# Fitting an Antibody Fv to Heat Shock Protein 15

The target is heat shock protein 15 from Bacteroidota, or possibly one domain of it. The binder is an antibody Fv. Binder residues carry the prefix H: or L: for their chain, and residues without a prefix belong to the target. Numbering is sequential along each chain, not an antibody scheme.

Target sequence: MRIDKFLWCVRLHKSRSLASEACQRGRVRLNDREVKPSAEVGVGDRVAVRQPPIWRVYRITEMPRTRMAAKLVPAHLADETPWEDLREQEMARMVRSGYRPAGEGRPTKRDRRDLDRAWGDEG

Starting binder, heavy then light chain: VH: EVQLVESGGGLVQPGGSLRLSCAASGFLISLDFMHWVRQAPGKGLEWVASIDPEDGSTSYADSVKGRFTISADTSKNTAYLQMNSLRAEDTAVYYCARNGPKPPVFEGYFLFFYWGQGTLVTVSS VL: DIQMTQSPSSLSASVGDRVTITCRASQSIIGIVAWYQQKPGKAPKLLIYSNSMLHSGVPSRFSGSRSGTDFTLTISSLQPEDFATYYCQQSDEGTATFGQGTKVEIK

The two are predicted to dock like this:
């Protein structure tokens, strides 16, 4: 299955055109590499989608047949996003809502390249 | 550091009322589901109630519908469980819990990443 | 309504044993499960989410898997600190359901 169709089927993008555009703009990676919308995906592949300030990383566990209902999606994707990145995304949302962390107020820095290579055992 | 601290448990007679509080720190309760989960002595875990902070919508287990009300005060970063018409079978440790990072796409999925230490409610005559 | 049936209800094992706990869902609509560990007098804590993802700080001897409507928690080499009760949990739209629990006793 083409990755642009896959992304639309699992509802990571609202339309196939948006999924294709995301691939073309480098907002999608397949197995740690930017890909064209026509790249093929299958079970066991890792798909990363840009969701600033992080990449959300999913491993494909089942292939969709068609665009599915939202509640069926979690069984097709294992969320392998590093825990520290999920925490960074949450902190960014809280800061945008006016929350001020104690202490320096500056979180531990992240190298964005390291996010592409650092995921592994979640725990 | 995420913390959840329950309070308000105690001894109450059948038919009585009690209000539990869950004070949260290290996150804004407005950003994720808040839950109550209970455990009767020597028994397993039972989900009780949840609130979606974005729209204030609530969900309840059938065993407590009409008697319990979950609510949240975002200005105090605190969730509540108002328990009315209490019965002996409501005797349990009540845990406050928070969802964690959401599973992909399905925003209505309940996961209990963070737990308080619980507060005991005893309903006895 | 999704029901979650755990087996066994309890087990005794020696340190170093491989332990397997199975949770069977009455329906496979969602197809994902979380696993929790609870020690006596303590709150539960999350071990595994999305069937196989270890939560931060969980030792690698824990693993999870799915086969159809059967979900499995495995402890590859049981340690004394693994004495606890284990629960599986699944959610549907606006509900959550726990299995009845599996008590693991170290012998």
């Amino acid at each position: 299955m083409r990755i642009d169709k896959f992304l639309w089927c699992v509802r990571l993008h609202k339309s196939r055109s948006l999924a294709s555009e995301a691939c073309q703009r480098g907002r999608v990676r397949l197995n740690d590499r930017e890909v064209k919308p026509s790249a093929e995906v299958g079970v066991g592949d890792r798909v990363a989608v840009r969701q600033p300030p992080i990449w959300r990383v999913y491993r494909i566990t089942e292939m969709p047949r068609t665009r599915m209902a939202a509640k069926l999606v979690p069984a097709h994707l294992a969320d392998e996003t590093p825990w520290e990145d999920l925490r960074e995304q949450e902190m960014a949302r809280m800061v945008r809502s006016g929350y001020r962390p104690a202490g320096e107020g500056r979180p531990t820095k992240r190298d964005r390249r390291d996010l592409d290579r650092a995921w592994g055992d979640e725990g | 550091e995420v913390q959840l601290v329950e309070s308000g448990g105690g001894l109450v007679q059948p038919g009585g009322s009690l209000r539990l509080s869950c004070a949260a720190s290290g996150f804004l309760i407005s950003l994720d589901f808040m839950h109550w989960v209970r455990q009767a002595p020597g028994k397993g875990l039972e989900w009780v109630a949840s609130i979606d902070p974005e729209d204030g919508s609530t969900s309840y287990a059938d065993s407590v519908k009409g008697r319990f009300t979950i609510s949240a005060d975002t200005s105090k970063n605190t969730a509540y469980l108002q328990m009315n018409s209490l019965r002996a079978e409501d005797t349990a440790v009540y845990y406050c819990a928070r969802n964690g990072p959401k599973p992909p796409v399905f925003e209505g999925y309940f996961l209990f990443f963070y737990w308080g230490q619980g507060t005991l409610v005893t309903v006895s005559s | 309504d999704i029901q979650m049936t755990q087996s066994p209800s309890s087990l005794s094992a020696s340190v170093g044993d491989r332990v397997t706990i199975t949770c069977r869902a009455s329906q496979s609509i969602i197809g994902i499960v979380a696993w929790y560990q609870q020690k006596p007098g303590k709150a539960p804590k999350l071990l595994i989410y999305s069937n196989s993802m270890l939560h931060s700080g969980v030792p690698s001897r824990f693993s999870g898997s799915r086969s159809g409507t059967d979900f499995t928690l495995t402890i590859s080499s049981l340690q004394p600190e693994d004495f606890a009760t284990y629960y599986c949990q699944q959610s549907d739209e606006g509900t959550a359901t726990f299995g009845q629990g599996t008590k693991v006793e170290i012998k």

Every structure and every binding outcome below is computed by a model; none is a laboratory measurement.

## The site

The surface mixes greasy and charged ground. A70, V73, P74, L77 and A78 form an apolar patch, with Y58 close by and W83 and L86 offering more to pack on. Around them sit the charged residues R56, K71, D79, E80, E84, E90 and R93.

In the starting model, CDR-H3 does much of the work: H:F106 packs on A70, K71 and P74, while H:R98 forms a salt bridge with E90. On the light chain, L:D92 pairs with K71, and L:H55 packs on W83.

## L:E93->Y/L:G94->D

The L:E93->Y/L:G94->D mutant, set against the starting binder, is predicted to be a far weaker binder of the target. Both residues sit in CDR-L3. L:E93 only grazes K71 beforehand, and L:G94 has no lasting contact. The mutant's placement is too uncertain to read new contacts from, so the drop stays unexplained. The start remains the running best.

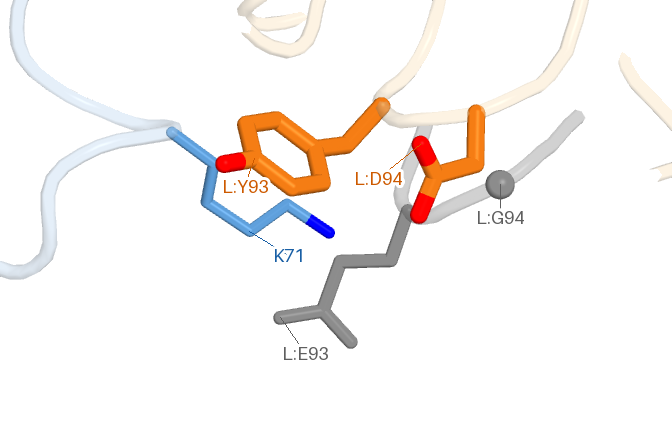
The L:E93->Y/L:G94->D swaps near target K71, with old side chains in gray, new ones in orange and the target's residue in blue. These views use one predicted model apiece and draw its polar contacts as dashes; the description keeps to bonds found in a majority of the models.

## H:P103->N/L:S52->Y

H:P103->N/L:S52->Y in the binder is expected to lower affinity for the target. In CDR-H3, H:P103 packs on P74; H:N103 instead hydrogen-bonds to Y58 and D79 and packs on R56. In CDR-L2, L:S52 touches nothing steadily, while L:Y52 packs on A78 and hydrogen-bonds to E80. The binder also shifts, and H:P104 loses Y58 and L77. Both swapped positions gain contacts, so the contacts don't account for the result. The start stays in place.

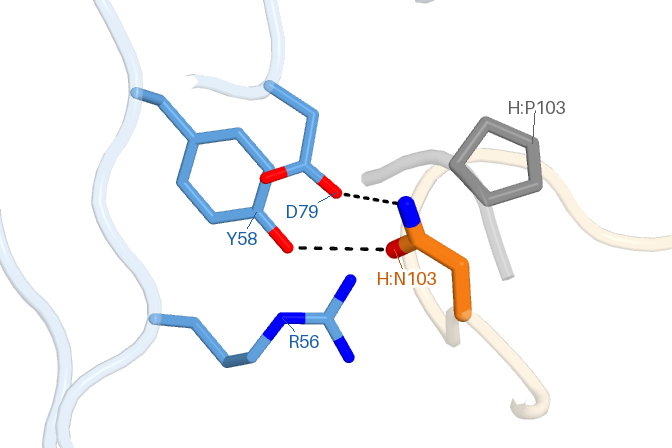
The H:P103->N swap near target R56, Y58 and D79, with the old binder laid onto the new pose.

## H:P103->N/L:H55->P

If the binder undergoes H:P103->N/L:H55->P, its complex with the target is predicted to form more readily. H:N103 again hydrogen-bonds to Y58 and D79, and L:P55 packs on W83 just as L:H55 did. The pose shifts here too: H:D32 gains a salt bridge with R93, though it also sits near the like-charged E90, and H:P101 lets go of W83. The added polar and charged pairings may help, but the two swaps can't be credited separately. This mutant becomes the running best.

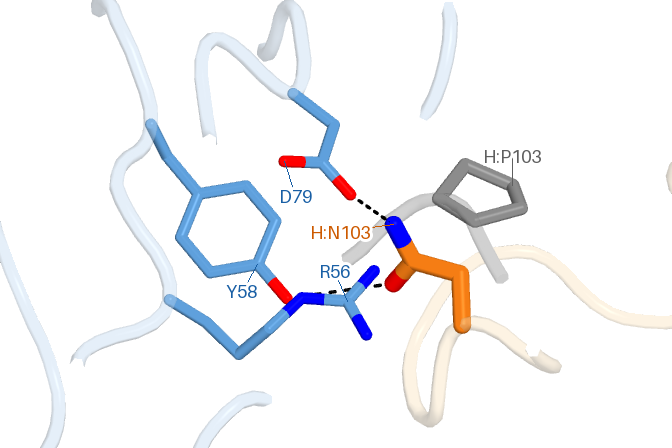
The H:P103->N swap near target R56, Y58 and D79, with the old binder laid onto the new pose.

## H:L28->M/L:I29->M

If I had to sum up H:L28->M/L:I29->M in a word, it'd be worse, as the model predicts it. H:M28, in CDR-H1, packs on Y99 as leucine did. L:I29, in CDR-L1, brushes L72 and A75, and L:M29 holds nothing steadily. With a shift in pose, H:F106 loses V73 and L:I32 loses P74. That thinner apolar packing is a plausible cause. The running best is unchanged.

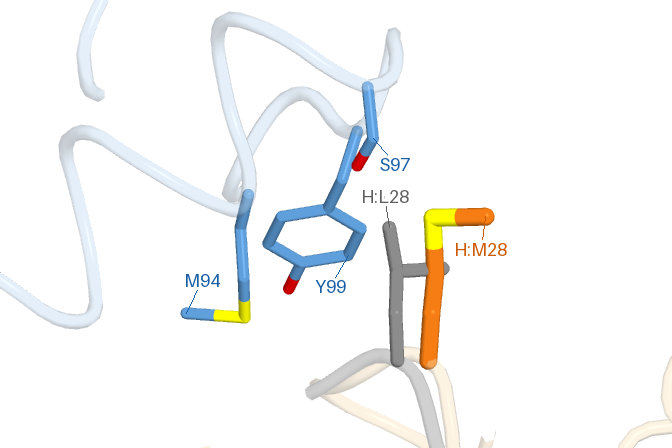
The H:L28->M swap near target M94, S97 and Y99.

## H:E107->Q/L:P55->H

The H:E107->Q/L:P55->H mutant, set against the running best, is predicted to be a much weaker binder of the target. H:E107 packs on A70, a contact H:Q107 gives up. L:H55, the starting residue restored, still packs on W83. Elsewhere H:F106 trades V73 for A78, H:F113 loses L86, and the H:D32 salt bridge with R93 disappears. Weaker apolar packing may contribute, but neither swap can be singled out. The running best stands.

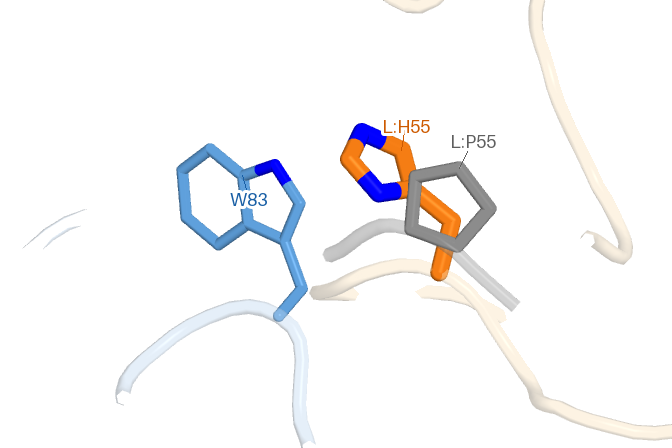
The L:P55->H swap near target W83.

## L:I32->N/L:E93->Y

L:I32->N/L:E93->Y in the binder is expected to raise affinity for the target. In CDR-L1, L:I32 packs on P74; L:N32 hydrogen-bonds to the backbone of P74 and L77 and packs on A78. L:E93 has a salt bridge with K71, whereas L:Y93 keeps only the packing. A likely reason is that asparagine can pair with polar backbone groups and isoleucine cannot, though the swaps arrive together. This mutant is carried forward as the running best.

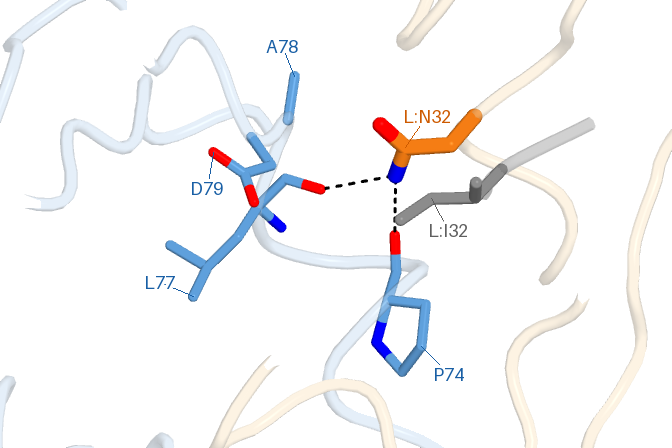
The L:I32->N swap near target P74, L77, A78 and D79.

## H:N103->K/H:F106->N

If the binder undergoes H:N103->K/H:F106->N, its complex with the target is predicted to form far less readily. H:N103 loses its hydrogen bonds to Y58 and D79, and H:K103 packs on R56 instead. H:F106 packs on V73, P74, L77 and D79; H:N106 merely grazes P74 and D79. A small polar side chain probably can't replace a large aromatic on this greasy patch. The running best is kept.

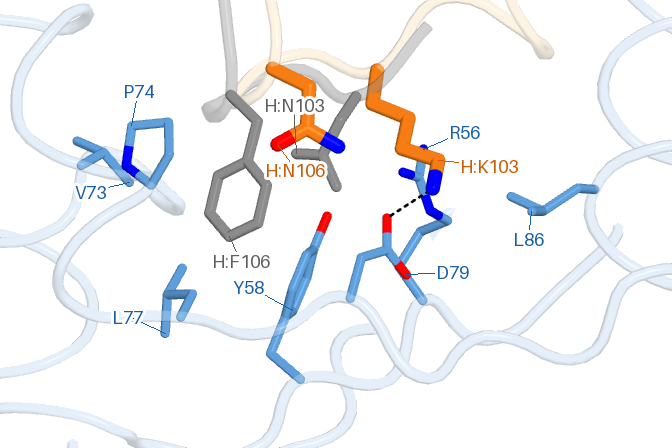
The H:N103->K/H:F106->N swaps among target R56, Y58, V73, P74, L77, D79 and L86.

## H:E107->D/H:Y109->D

If I had to sum up H:E107->D/H:Y109->D in a word, it'd be worse, again by prediction. H:E107 has only a light touch on A70, and H:D107 loses it. H:Y109 packs on P74, while H:D109 reaches nothing steadily. Aspartate is small and charged, so it likely makes a poor stand-in for tyrosine against proline. The running best remains.

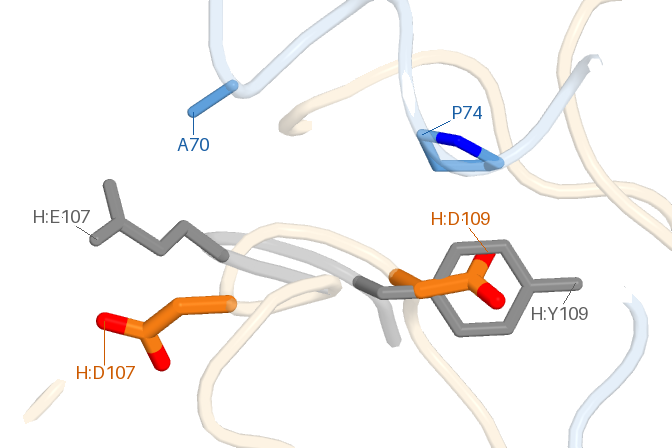
The H:Y109->D/H:E107->D swaps near target A70 and P74.

## H:P101->G/L:S52->Y

The H:P101->G/L:S52->Y mutant, set against the running best, is predicted to be a stronger binder of the target. H:P101 packs on L86, and H:G101 barely meets E90. L:S52 hardly reaches E80, but L:Y52 packs on it and hydrogen-bonds to it. The backbones of H:G26 and H:G100 gain hydrogen bonds to Y99 and R87, while H:D32 loses its salt bridge with R93. Tyrosine's larger, still polar side chain may help, yet the same swap sat in a weaker mutant earlier, so its credit is unsettled. This mutant becomes the running best.

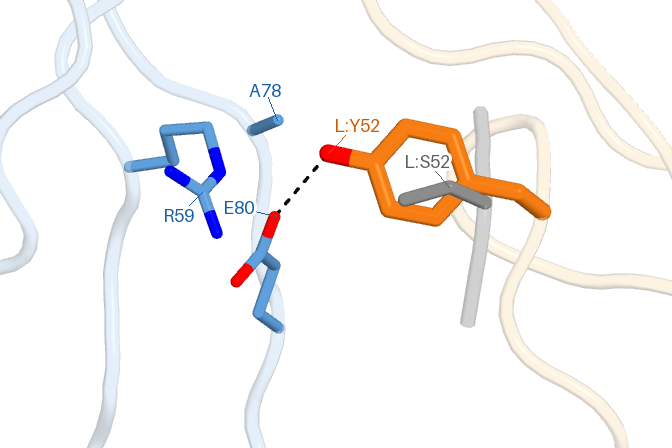
The L:S52->Y swap near target R59, A78 and E80.

## L:N32->I/L:S56->F

L:N32->I/L:S56->F in the binder is expected to lower affinity for the target by a wide margin. L:N32 hydrogen-bonds to the backbone of P74, L77 and D79; L:I32 only packs on P74. L:S56, in CDR-L2, hydrogen-bonds to E84, while L:F56 packs on W83 and E84. Both swaps trade hydrogen bonds for packing, which probably costs more than it returns. The running best holds.

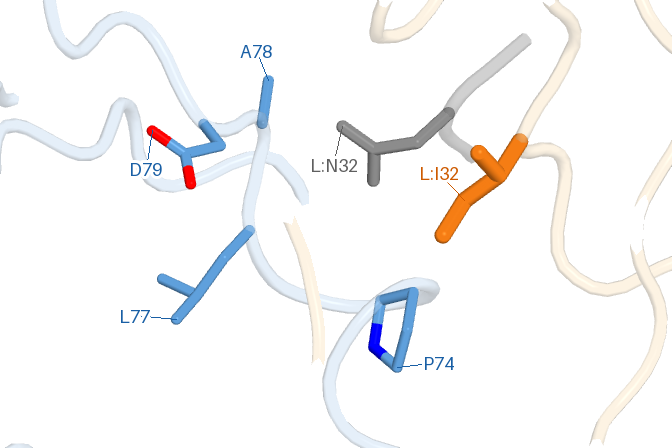
The L:N32->I swap near target P74, L77, A78 and D79.

## H:V105->I/L:G31->A

If the binder undergoes H:V105->I/L:G31->A, its complex with the target is predicted to form about as readily. H:I105 keeps valine's packing on L12 and Y58 and adds V73. L:G31 grazes P74, and L:A31 packs on A75. Elsewhere, H:N103 regains Y58 while H:G26 loses Y99. These are small apolar changes, and gains and losses seem to offset. The running best is left as it was.

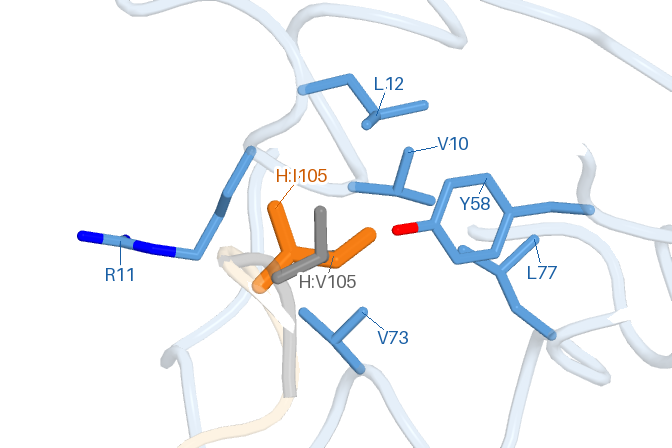
The H:V105->I swap among target V10, R11, L12, Y58, V73 and L77.

## H:F106->Y/L:I29->M

If I had to sum up H:F106->Y/L:I29->M in a word, it'd be worse, so far as the model can tell. H:Y106 still packs on Y58, V73, P74 and L77, losing only D79. L:M29 grazes A75 much as isoleucine did. L:N32 also drops its hydrogen bond to the backbone of D79. Tyrosine's extra hydroxyl may sit poorly in apolar surroundings. The running best doesn't change.

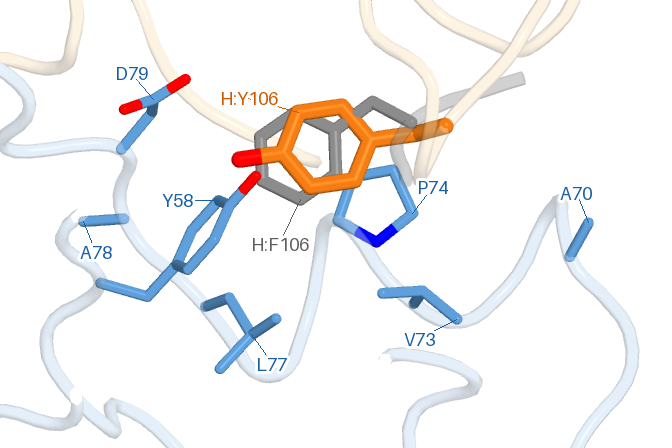
The H:F106->Y swap among target Y58, A70, V73, P74, L77, A78 and D79.

## H:N99->S/H:F106->L

The H:N99->S/H:F106->L mutant, set against the running best, is predicted to be a far weaker binder of the target. Position H:99 has no steady target contact before or after. H:L106 keeps V73 and P74 but loses Y58, L77 and D79. Leucine is apolar yet smaller and without a ring, so it probably covers less of the patch. The running best stays.

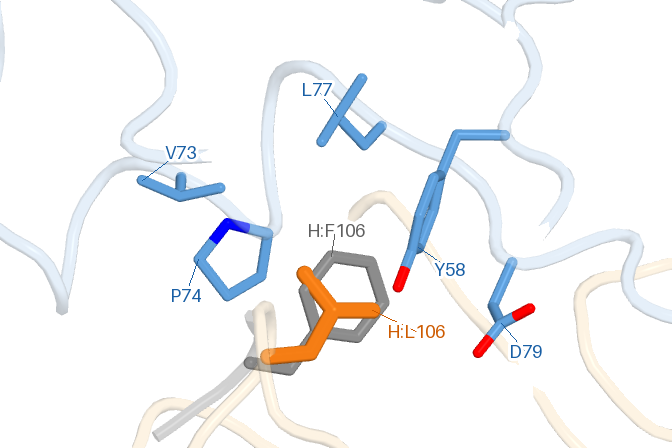
The H:F106->L swap among target Y58, V73, P74, L77 and D79.

## H:F106->Q/L:G31->A

H:F106->Q/L:G31->A in the binder is expected to lower affinity for the target sharply. H:Q106 only skims Y58, P74, L77, A78 and D79, where phenylalanine packs firmly. L:A31 packs on T61 and A75. Glutamine's polar side chain is likely a poor match for this apolar patch. The running best is retained.

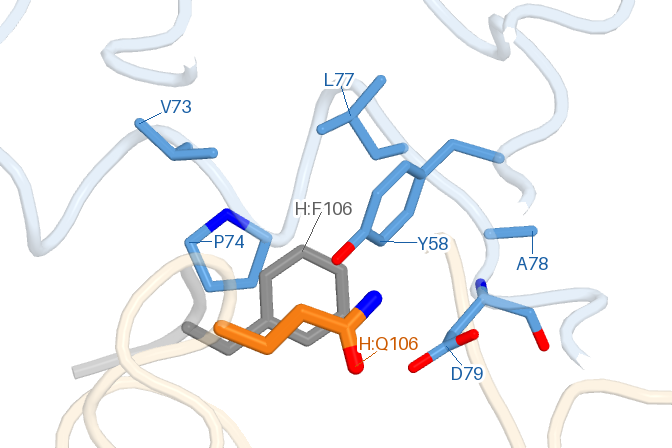
The H:F106->Q swap among target Y58, V73, P74, L77, A78 and D79.

## The final binder

The overall best is the H:P101->G/L:S52->Y mutant, which also carries H:P103->N, L:H55->P, L:I32->N and L:E93->Y. It is predicted to bind far better than the start.

Final binder, heavy then light chain: VH: EVQLVESGGGLVQPGGSLRLSCAASGFLISLDFMHWVRQAPGKGLEWVASIDPEDGSTSYADSVKGRFTISADTSKNTAYLQMNSLRAEDTAVYYCARNGGKNPVFEGYFLFFYWGQGTLVTVSS VL: DIQMTQSPSSLSASVGDRVTITCRASQSIIGNVAWYQQKPGKAPKLLIYSNYMLPSGVPSRFSGSRSGTDFTLTISSLQPEDFATYYCQQSDYGTATFGQGTKVEIK

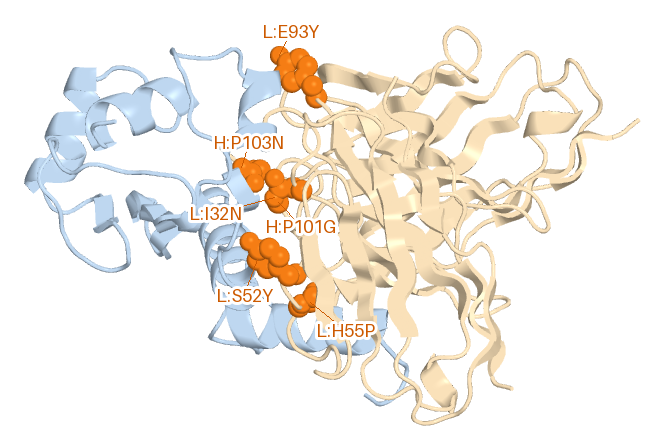
The whole final complex, with the target in pale blue, the binder in pale orange and side chains that differ from the start as orange spheres.

## What this target wants from a binder

The predictions favor a large, purely apolar aromatic at H:106, over V73, P74 and L77. Asparagine, tyrosine, leucine and glutamine all fare worse there, though each comes with a second swap. Nearby, they favor keeping H:E107 and H:Y109, again without isolating either.

At L:32 they favor a side chain that hydrogen-bonds to the target's backbone: asparagine arrives in a stronger mutant, and its removal accompanies a large loss. Asparagine at H:103 and tyrosine at L:52 make fitting polar contacts, with D79 and E80 respectively, but each has mixed results across its pairings. L:P55 and L:Y93 belong to the best binder without separate proof of their worth.

Some contacts go untested, including H:R98 with E90 and L:Y49 with W83; keeping them is a sensible default. What the predictions advise against is putting small or polar side chains over the apolar patch, or giving up hydrogen bonds at L:32 and L:56 for extra grease.